The starting design was a nanobody directed at ThiS, a bacterial protein of thiamine biosynthesis. Residues are numbered sequentially along each chain, not by an antibody scheme.

Target: MNRVNFKIYINGKEFIIKENTTLTQLIEKLDLGKKSFALAVNSEVIKKENFESFIILPHSKIEIISAVGGG

Starting design: QVQLQQSGGGLVQAGGSLRLSCAASGRTFSTAAMGWFRQAPGKEREFVGGIRWSSGSTTYADSVRGRFTISRDDAKATVYLQMNSLKPEDTAVYYCATTQYLDRTLEDGRDNIWGQGTQVTVSS

Modelled complex:
């Protein structure tokens, strides 16, 4: 059974994800779960304590902000 | 949309080496994974190897493990396939592929974006 897929943007790059994806799940798919970062959705910073309850919507613009970028 | 431009390929003697290149372009370019498939005459297209964008993790088919290496240059949005110790059995059209789906593997093949293909011929 396939869920609906939709487009999002991460740091200006286009990706496709399944509906009902939380920010926690996104961070896991990006292998960022053990890294330090800040995250904004549509220019609003989301605290990590709210990631599990945050359902990503179609065409969301996600910015992942790190004081020390990965290499 | 994302477009893939392949380069490299050609004729080489058994035991030799070749490097294939695949450059992605597009204003909002991104890939969840990029990699290579190949199709020999009369056979089905088969997965050769791939690399995931986020982790840099690579995967190879058993038939090429230890001989082929995938690398990337993120600044150029380019993936390379270094083919060493080439055998006549490696003769095929090689296709670069990419997917934008974070939840899929490249091997699935559905909704992959494909390059134009390049011929690799290994003579004995």

All structures and outcomes described here were calculated, and none was measured experimentally.

The binder's CDR3 lay along a target strand. Gln100 and Leu102 formed backbone hydrogen bonds with the target's Ile16, and Leu102 also rested against its Phe15, Ile17 and Leu30. Tyr101 touched target Asn5 and Ile16, while Asp103 formed a salt bridge with target Lys29. From CDR1, Ser30 hydrogen-bonded to the backbone of target Glu14. In CDR2, Trp53 met target Lys13 and Phe15, and Ser54 and Ser55 met target Leu30 and Asp31, respectively.

The first variant changed Arg52 to Lys in CDR2 and Gln100 to Asn in CDR3. Predicted binding was improved. Arg52 had made no persistent contact, whereas the lysine lay against target Asp31, a suitable partner for its positive charge. The shorter Asn100 kept the backbone bond to target Ile16 and added contact with Phe15. Either mutation could have been responsible, and both entered the running best.

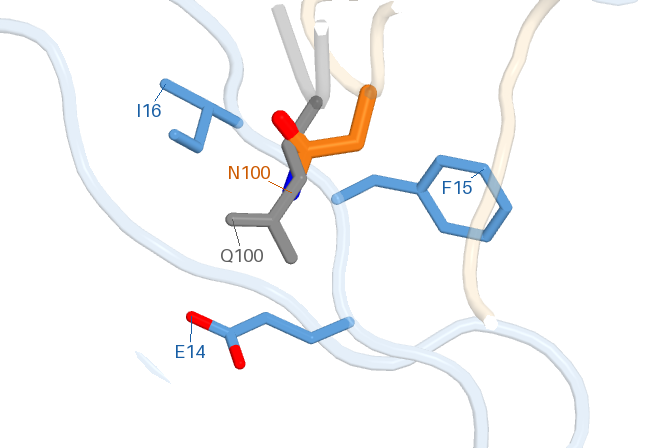
Gln100 to Asn beside target Glu14, Phe15 and Ile16, with the old side chain gray, the new one orange and target residues blue. Only one of the repeated predictions is pictured each time, with dashes for its possible hydrogen bonds; a bond that most other predictions lack is treated as absent in the text.

Ser57 to Val, in CDR2, was combined with Asp103 to Ser. This variant was predicted to bind more weakly, and it could not be placed reliably on the target. Ser57 had only grazed target Asp31, but Asp103 had bonded to the backbone of target Lys18 and paired with Lys29. Losing that charge pair is a plausible cause, although the valine may have contributed.

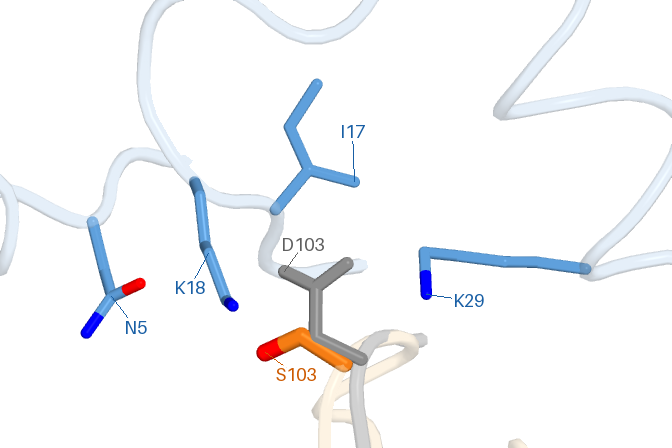
Asp103 to Ser, with target Asn5, Ile17, Lys18 and Lys29.

Ser30 to Arg was computed to be strongly unfavorable. The serine had hydrogen-bonded to the backbone of target Glu14, and with arginine no dependable pose emerged. A long, charged side chain probably had too little room so near the strand.

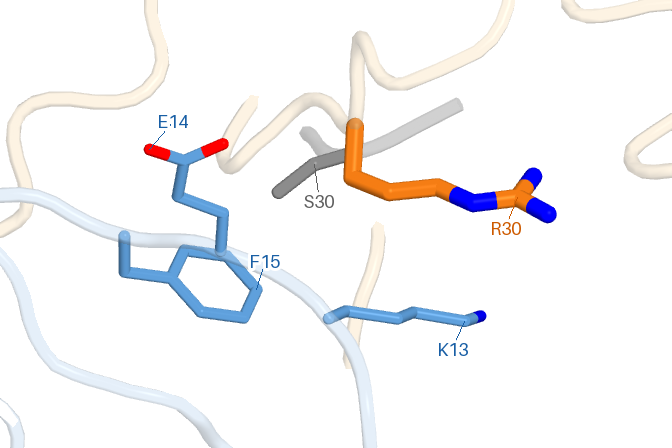
Ser30 to Arg, with target Lys13, Glu14 and Phe15.

With Leu102 to Asp, predicted binding was greatly reduced. The leucine had nestled among target Phe15, Ile17, Lys29 and Leu30, a largely hydrophobic patch. Aspartate offers less nonpolar surface and is costly to bury, which may explain why the model found no convincing complex.

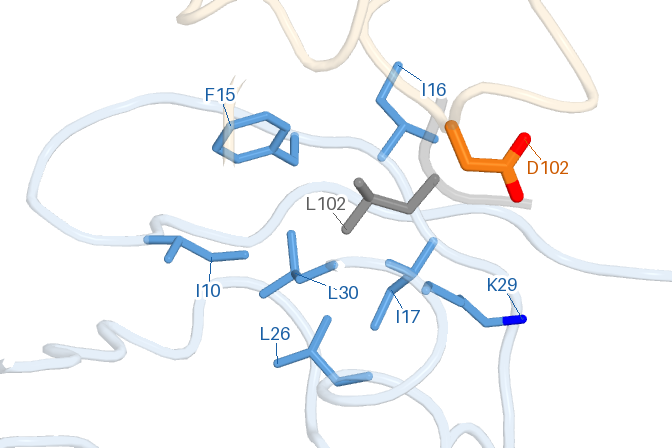
Leu102 to Asp, laid onto the earlier design's pose, with target Phe15, Ile17, Lys29 and Leu30 among the residues drawn.

The next variant carried two CDR1 mutations, Thr28 to Met and Thr31 to Ile. It was predicted to bind more tightly. Thr28 had lacked a stable partner, but methionine reached target Tyr9, whose ring suits a flexible, nonpolar side chain. Ile31 brushed target Phe15 as lightly as the threonine had. Meanwhile, the binder's Ser54 exchanged a hydrogen bond to the backbone of target Leu30 for one to Asp31. The tyrosine contact may account for the gain, but the mutations were not separated, and both were carried forward.

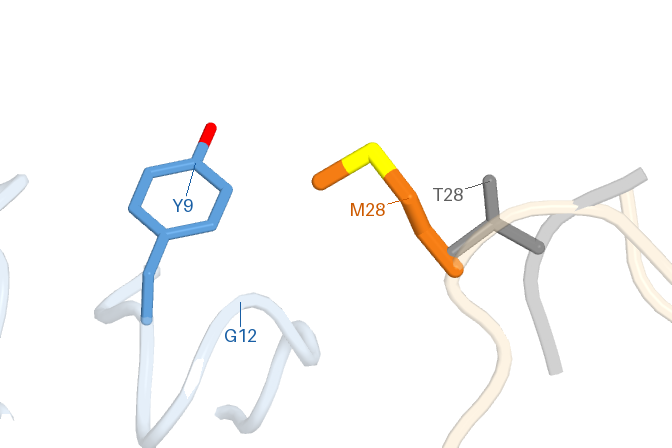
Thr28 to Met, with target Tyr9 and Gly12.

Ser55 to Gly together with Tyr101 to Ser reduced predicted binding. Position 55 stayed in marginal contact with target Asp31, while Ser101 still touched target Ile16 but no longer reached Asn5. Asp31 also lost a salt bridge to the binder's Lys52 and its hydrogen bond to Ser54. The missing aromatic ring, a more flexible CDR2, or both could have been the cause.

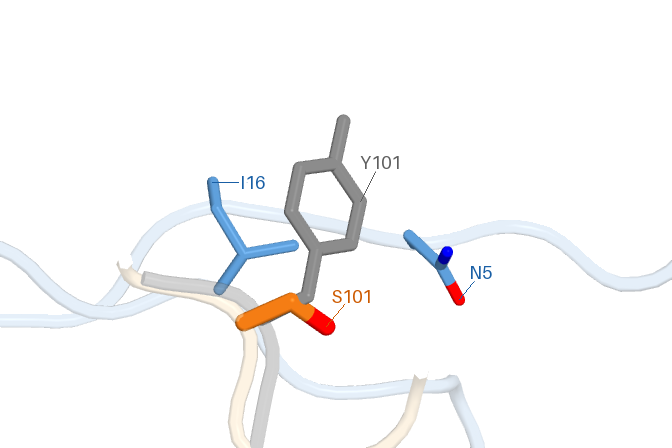
Tyr101 to Ser, with target Asn5 and Ile16.

Changing Lys52 to Gln and Asn100 to Ile made the design far less likely to bind, by the model, and left its placement uncertain. Neutral glutamine could not reproduce the salt bridge with target Asp31. Asn100 had bonded to the backbones of target Glu14 and Ile16, and isoleucine has no polar side chain to offer that strand. The two effects could not be told apart.

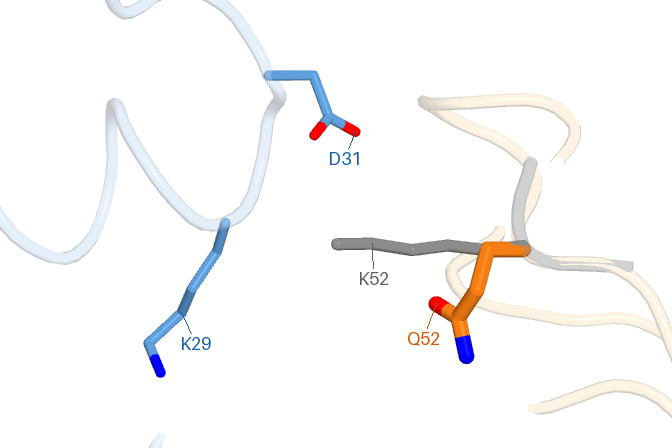
Lys52 to Gln, laid onto the earlier design's pose, with target Lys29 and Asp31.

The pairing of Ser55 to Ala with Leu102 to Thr was predicted to be severely damaging, and no trustworthy pose resulted. Ser55 had been peripheral, so suspicion falls on the smaller, more polar threonine, which would cover target Phe15, Ile17 and Leu30 less well than leucine. This agrees with the aspartate variant, though it does not clear the alanine.

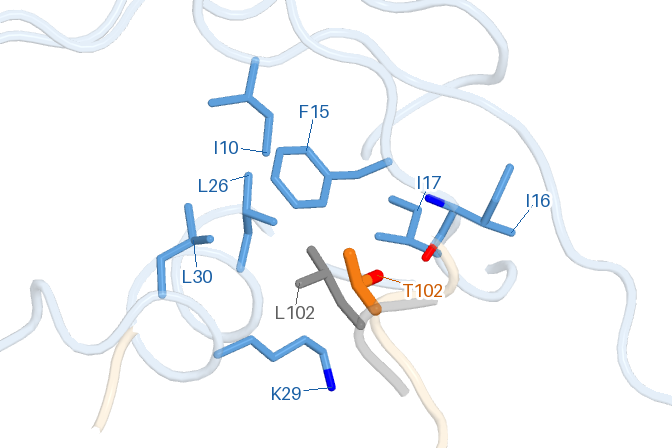
Leu102 to Thr, laid onto the earlier design's pose, near target Phe15, Ile17 and Leu30.

Predicted binding fell sharply when Ser54 to Asp was joined by Asn100 to Thr. Ser54 had touched target Leu30 and hydrogen-bonded to Asp31, which a second carboxylate would tend to repel. The short, branched threonine may also have missed the asparagine's bond to target Glu14. With no reliable structure, neither explanation could be checked.

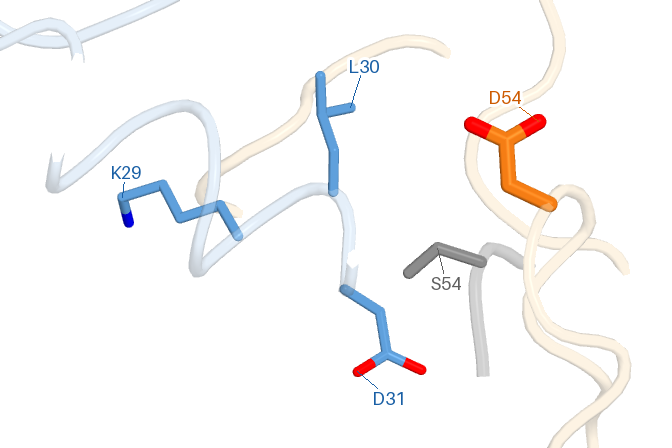
Ser54 to Asp, with target Lys29, Leu30 and Asp31.

Ser54 to Tyr, made alone, was computed to be highly unfavorable. The model could not settle on a pose. Although tyrosine retains a hydroxyl, it holds it at the end of a large ring, which probably did not fit where serine had met target Leu30 and Asp31.

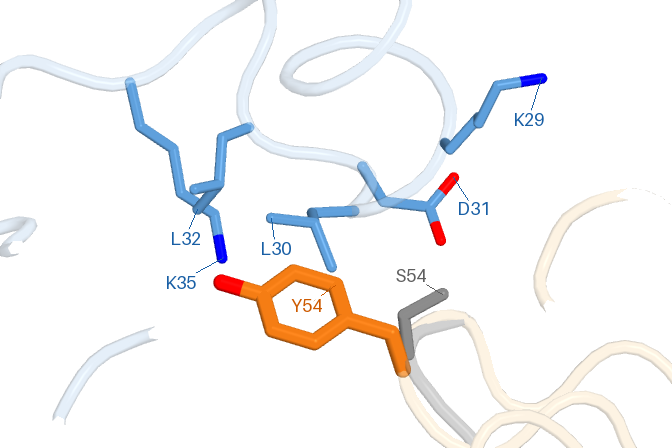
Ser54 to Tyr, laid onto the earlier design's pose, near target Lys29, Leu30 and Asp31.

A variant combining Ser54 to Tyr with Asn100 to Ile was predicted to bind much more weakly than the running best. Both replaced residues had formed hydrogen bonds with the target, and no credible pose remained. Since the tyrosine alone had been enough for a large loss, this revealed little about the isoleucine.

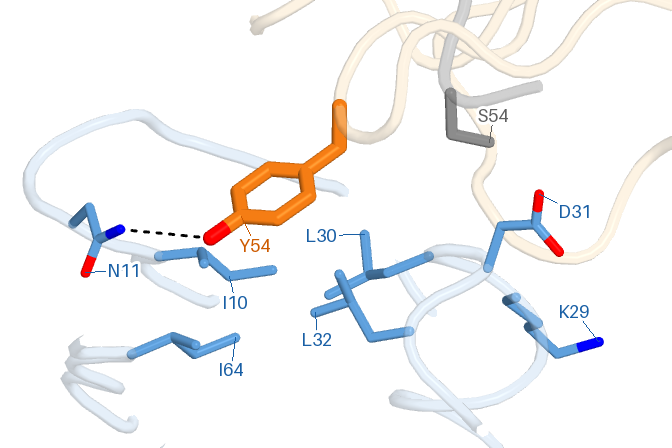
Ser54 to Tyr in the double variant, with target Lys29, Leu30 and Asp31 among the residues drawn.

In CDR3, Arg104 to Asn was predicted to be advantageous. The arginine had only skimmed target Asn5, and the asparagine made no lasting contact. Elsewhere, the binder's Ala32 came to rest on target Phe15, while its Arg110 approached the like-charged target Arg3. These mixed changes do not clearly explain the gain. Asn104 joined the running best.

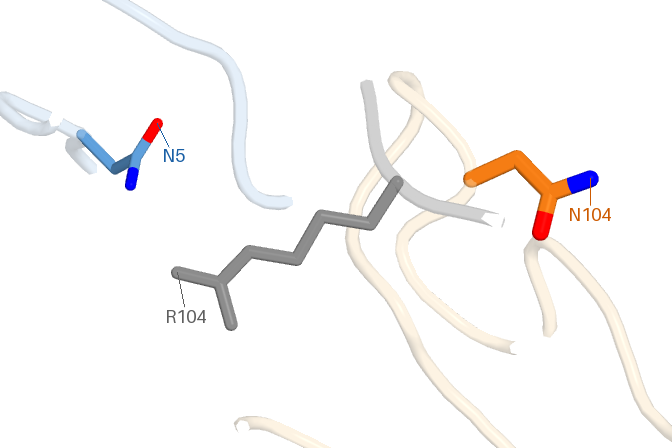
Arg104 to Asn, with target Asn5.

Ser54 to Leu greatly reduced predicted binding. Leucine kept the contact with target Leu30 but could not hydrogen-bond to Asp31. The binder's Ser57 bonded to that aspartate instead, yet Lys52 lost its salt bridge and Tyr101 left target Asn5. Nonpolar contact apparently could not replace the serine's small, polar fit.

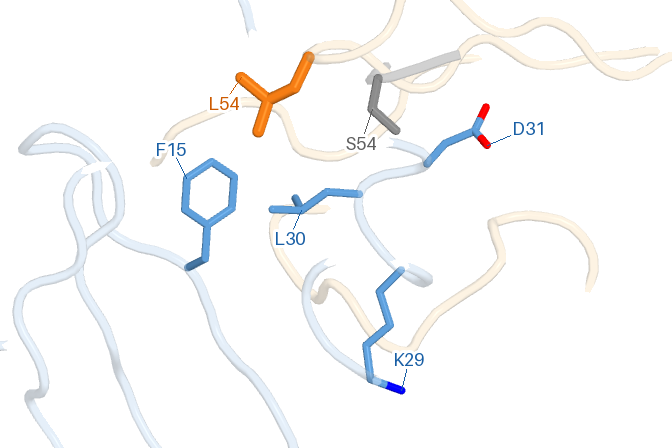
Ser54 to Leu, with target Phe15, Lys29, Leu30 and Asp31.

Ser54 to Asp, now by itself, was predicted to be very damaging. The aspartate gave up target Leu30 and Asp31 and only grazed Phe15, consistent with charge repulsion. The binder's Ser55 and Ser57 bonded to Asp31, but Lys52 lost both its salt bridge and a bond to the backbone of target Lys29. Tyr101 again parted from target Asn5.

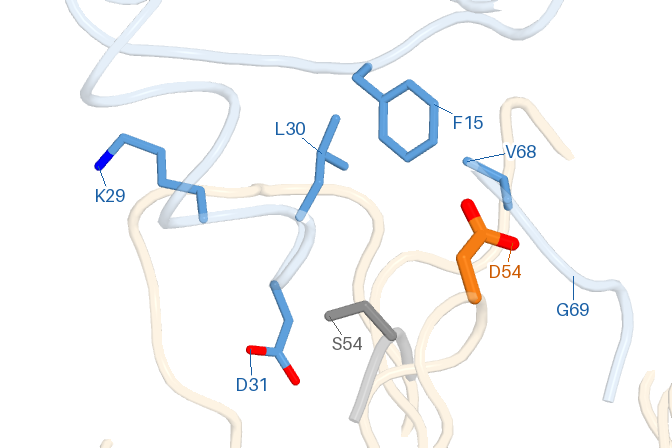
Ser54 to Asp alone, near target Phe15, Lys29, Leu30 and Asp31.

For Ser30 to Gly, predicted binding was improved. The serine had touched target Phe15 and bonded to the Glu14 backbone. Glycine bonded to Glu14 through its own backbone, as Met28 now did too, and the binder's Arg27 gained a backbone hydrogen bond with target Lys13. Arg110 also drew away from target Arg3. Removing the side chain seems to have let CDR1 lie closer along the strand, and the glycine was kept.

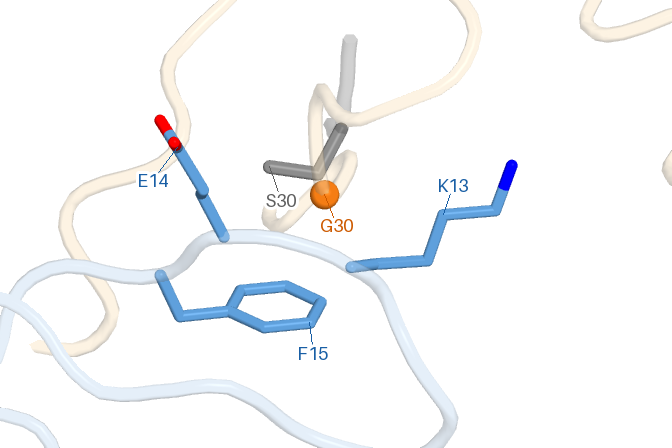
Ser30 to Gly, with target Lys13, Glu14 and Phe15.

Gly30 to Arg was computed to be strongly unfavorable. The pose in which glycine had paired with target Glu14 gave way to no well-defined alternative. As with the earlier arginine, crowding against the strand is the likely reason.

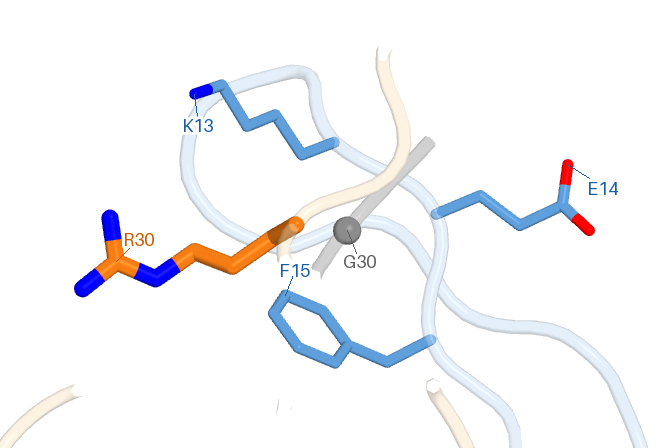
Gly30 to Arg, with target Lys13, Glu14 and Phe15.

The best design overall was therefore the Gly30 variant, which also carried Met28, Ile31, Lys52, Asn100 and Asn104. Its interface was modelled with confidence, and it was predicted to bind far more tightly than the starting design.

Final design: QVQLQQSGGGLVQAGGSLRLSCAASGRMFGIAAMGWFRQAPGKEREFVGGIKWSSGSTTYADSVRGRFTISRDDAKATVYLQMNSLKPEDTAVYYCATTNYLDNTLEDGRDNIWGQGTQVTVSS

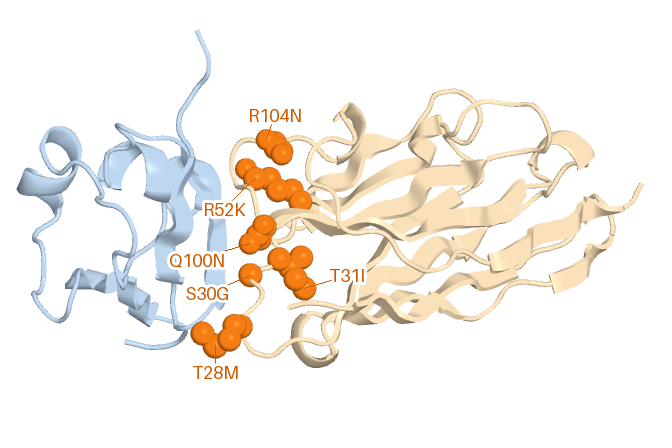
The whole final complex, with the target pale blue, the binder pale orange and side chains that differ from the start as orange spheres.

For this target, the predictions favor a binder that hydrogen-bonds along the strand from Lys13 to Lys18 with both CDR1 and CDR3. They favor glycine at binder position 30, hydrophobic leucine at 102 against target Phe15, Ile17 and Leu30, and a small hydrogen-bonding serine at 54 beside target Asp31. Less certain, because these positions changed only in pairs, are Lys52 and Asp103 opposite the target's Asp31 and Lys29, Asn100 and Tyr101 along the strand, and Met28 on target Tyr9. Asparagine is preferred to arginine at 104, for unclear reasons. The predictions argue against arginine at 30, bulky or acidic side chains at 54, and charged or small polar residues at 102.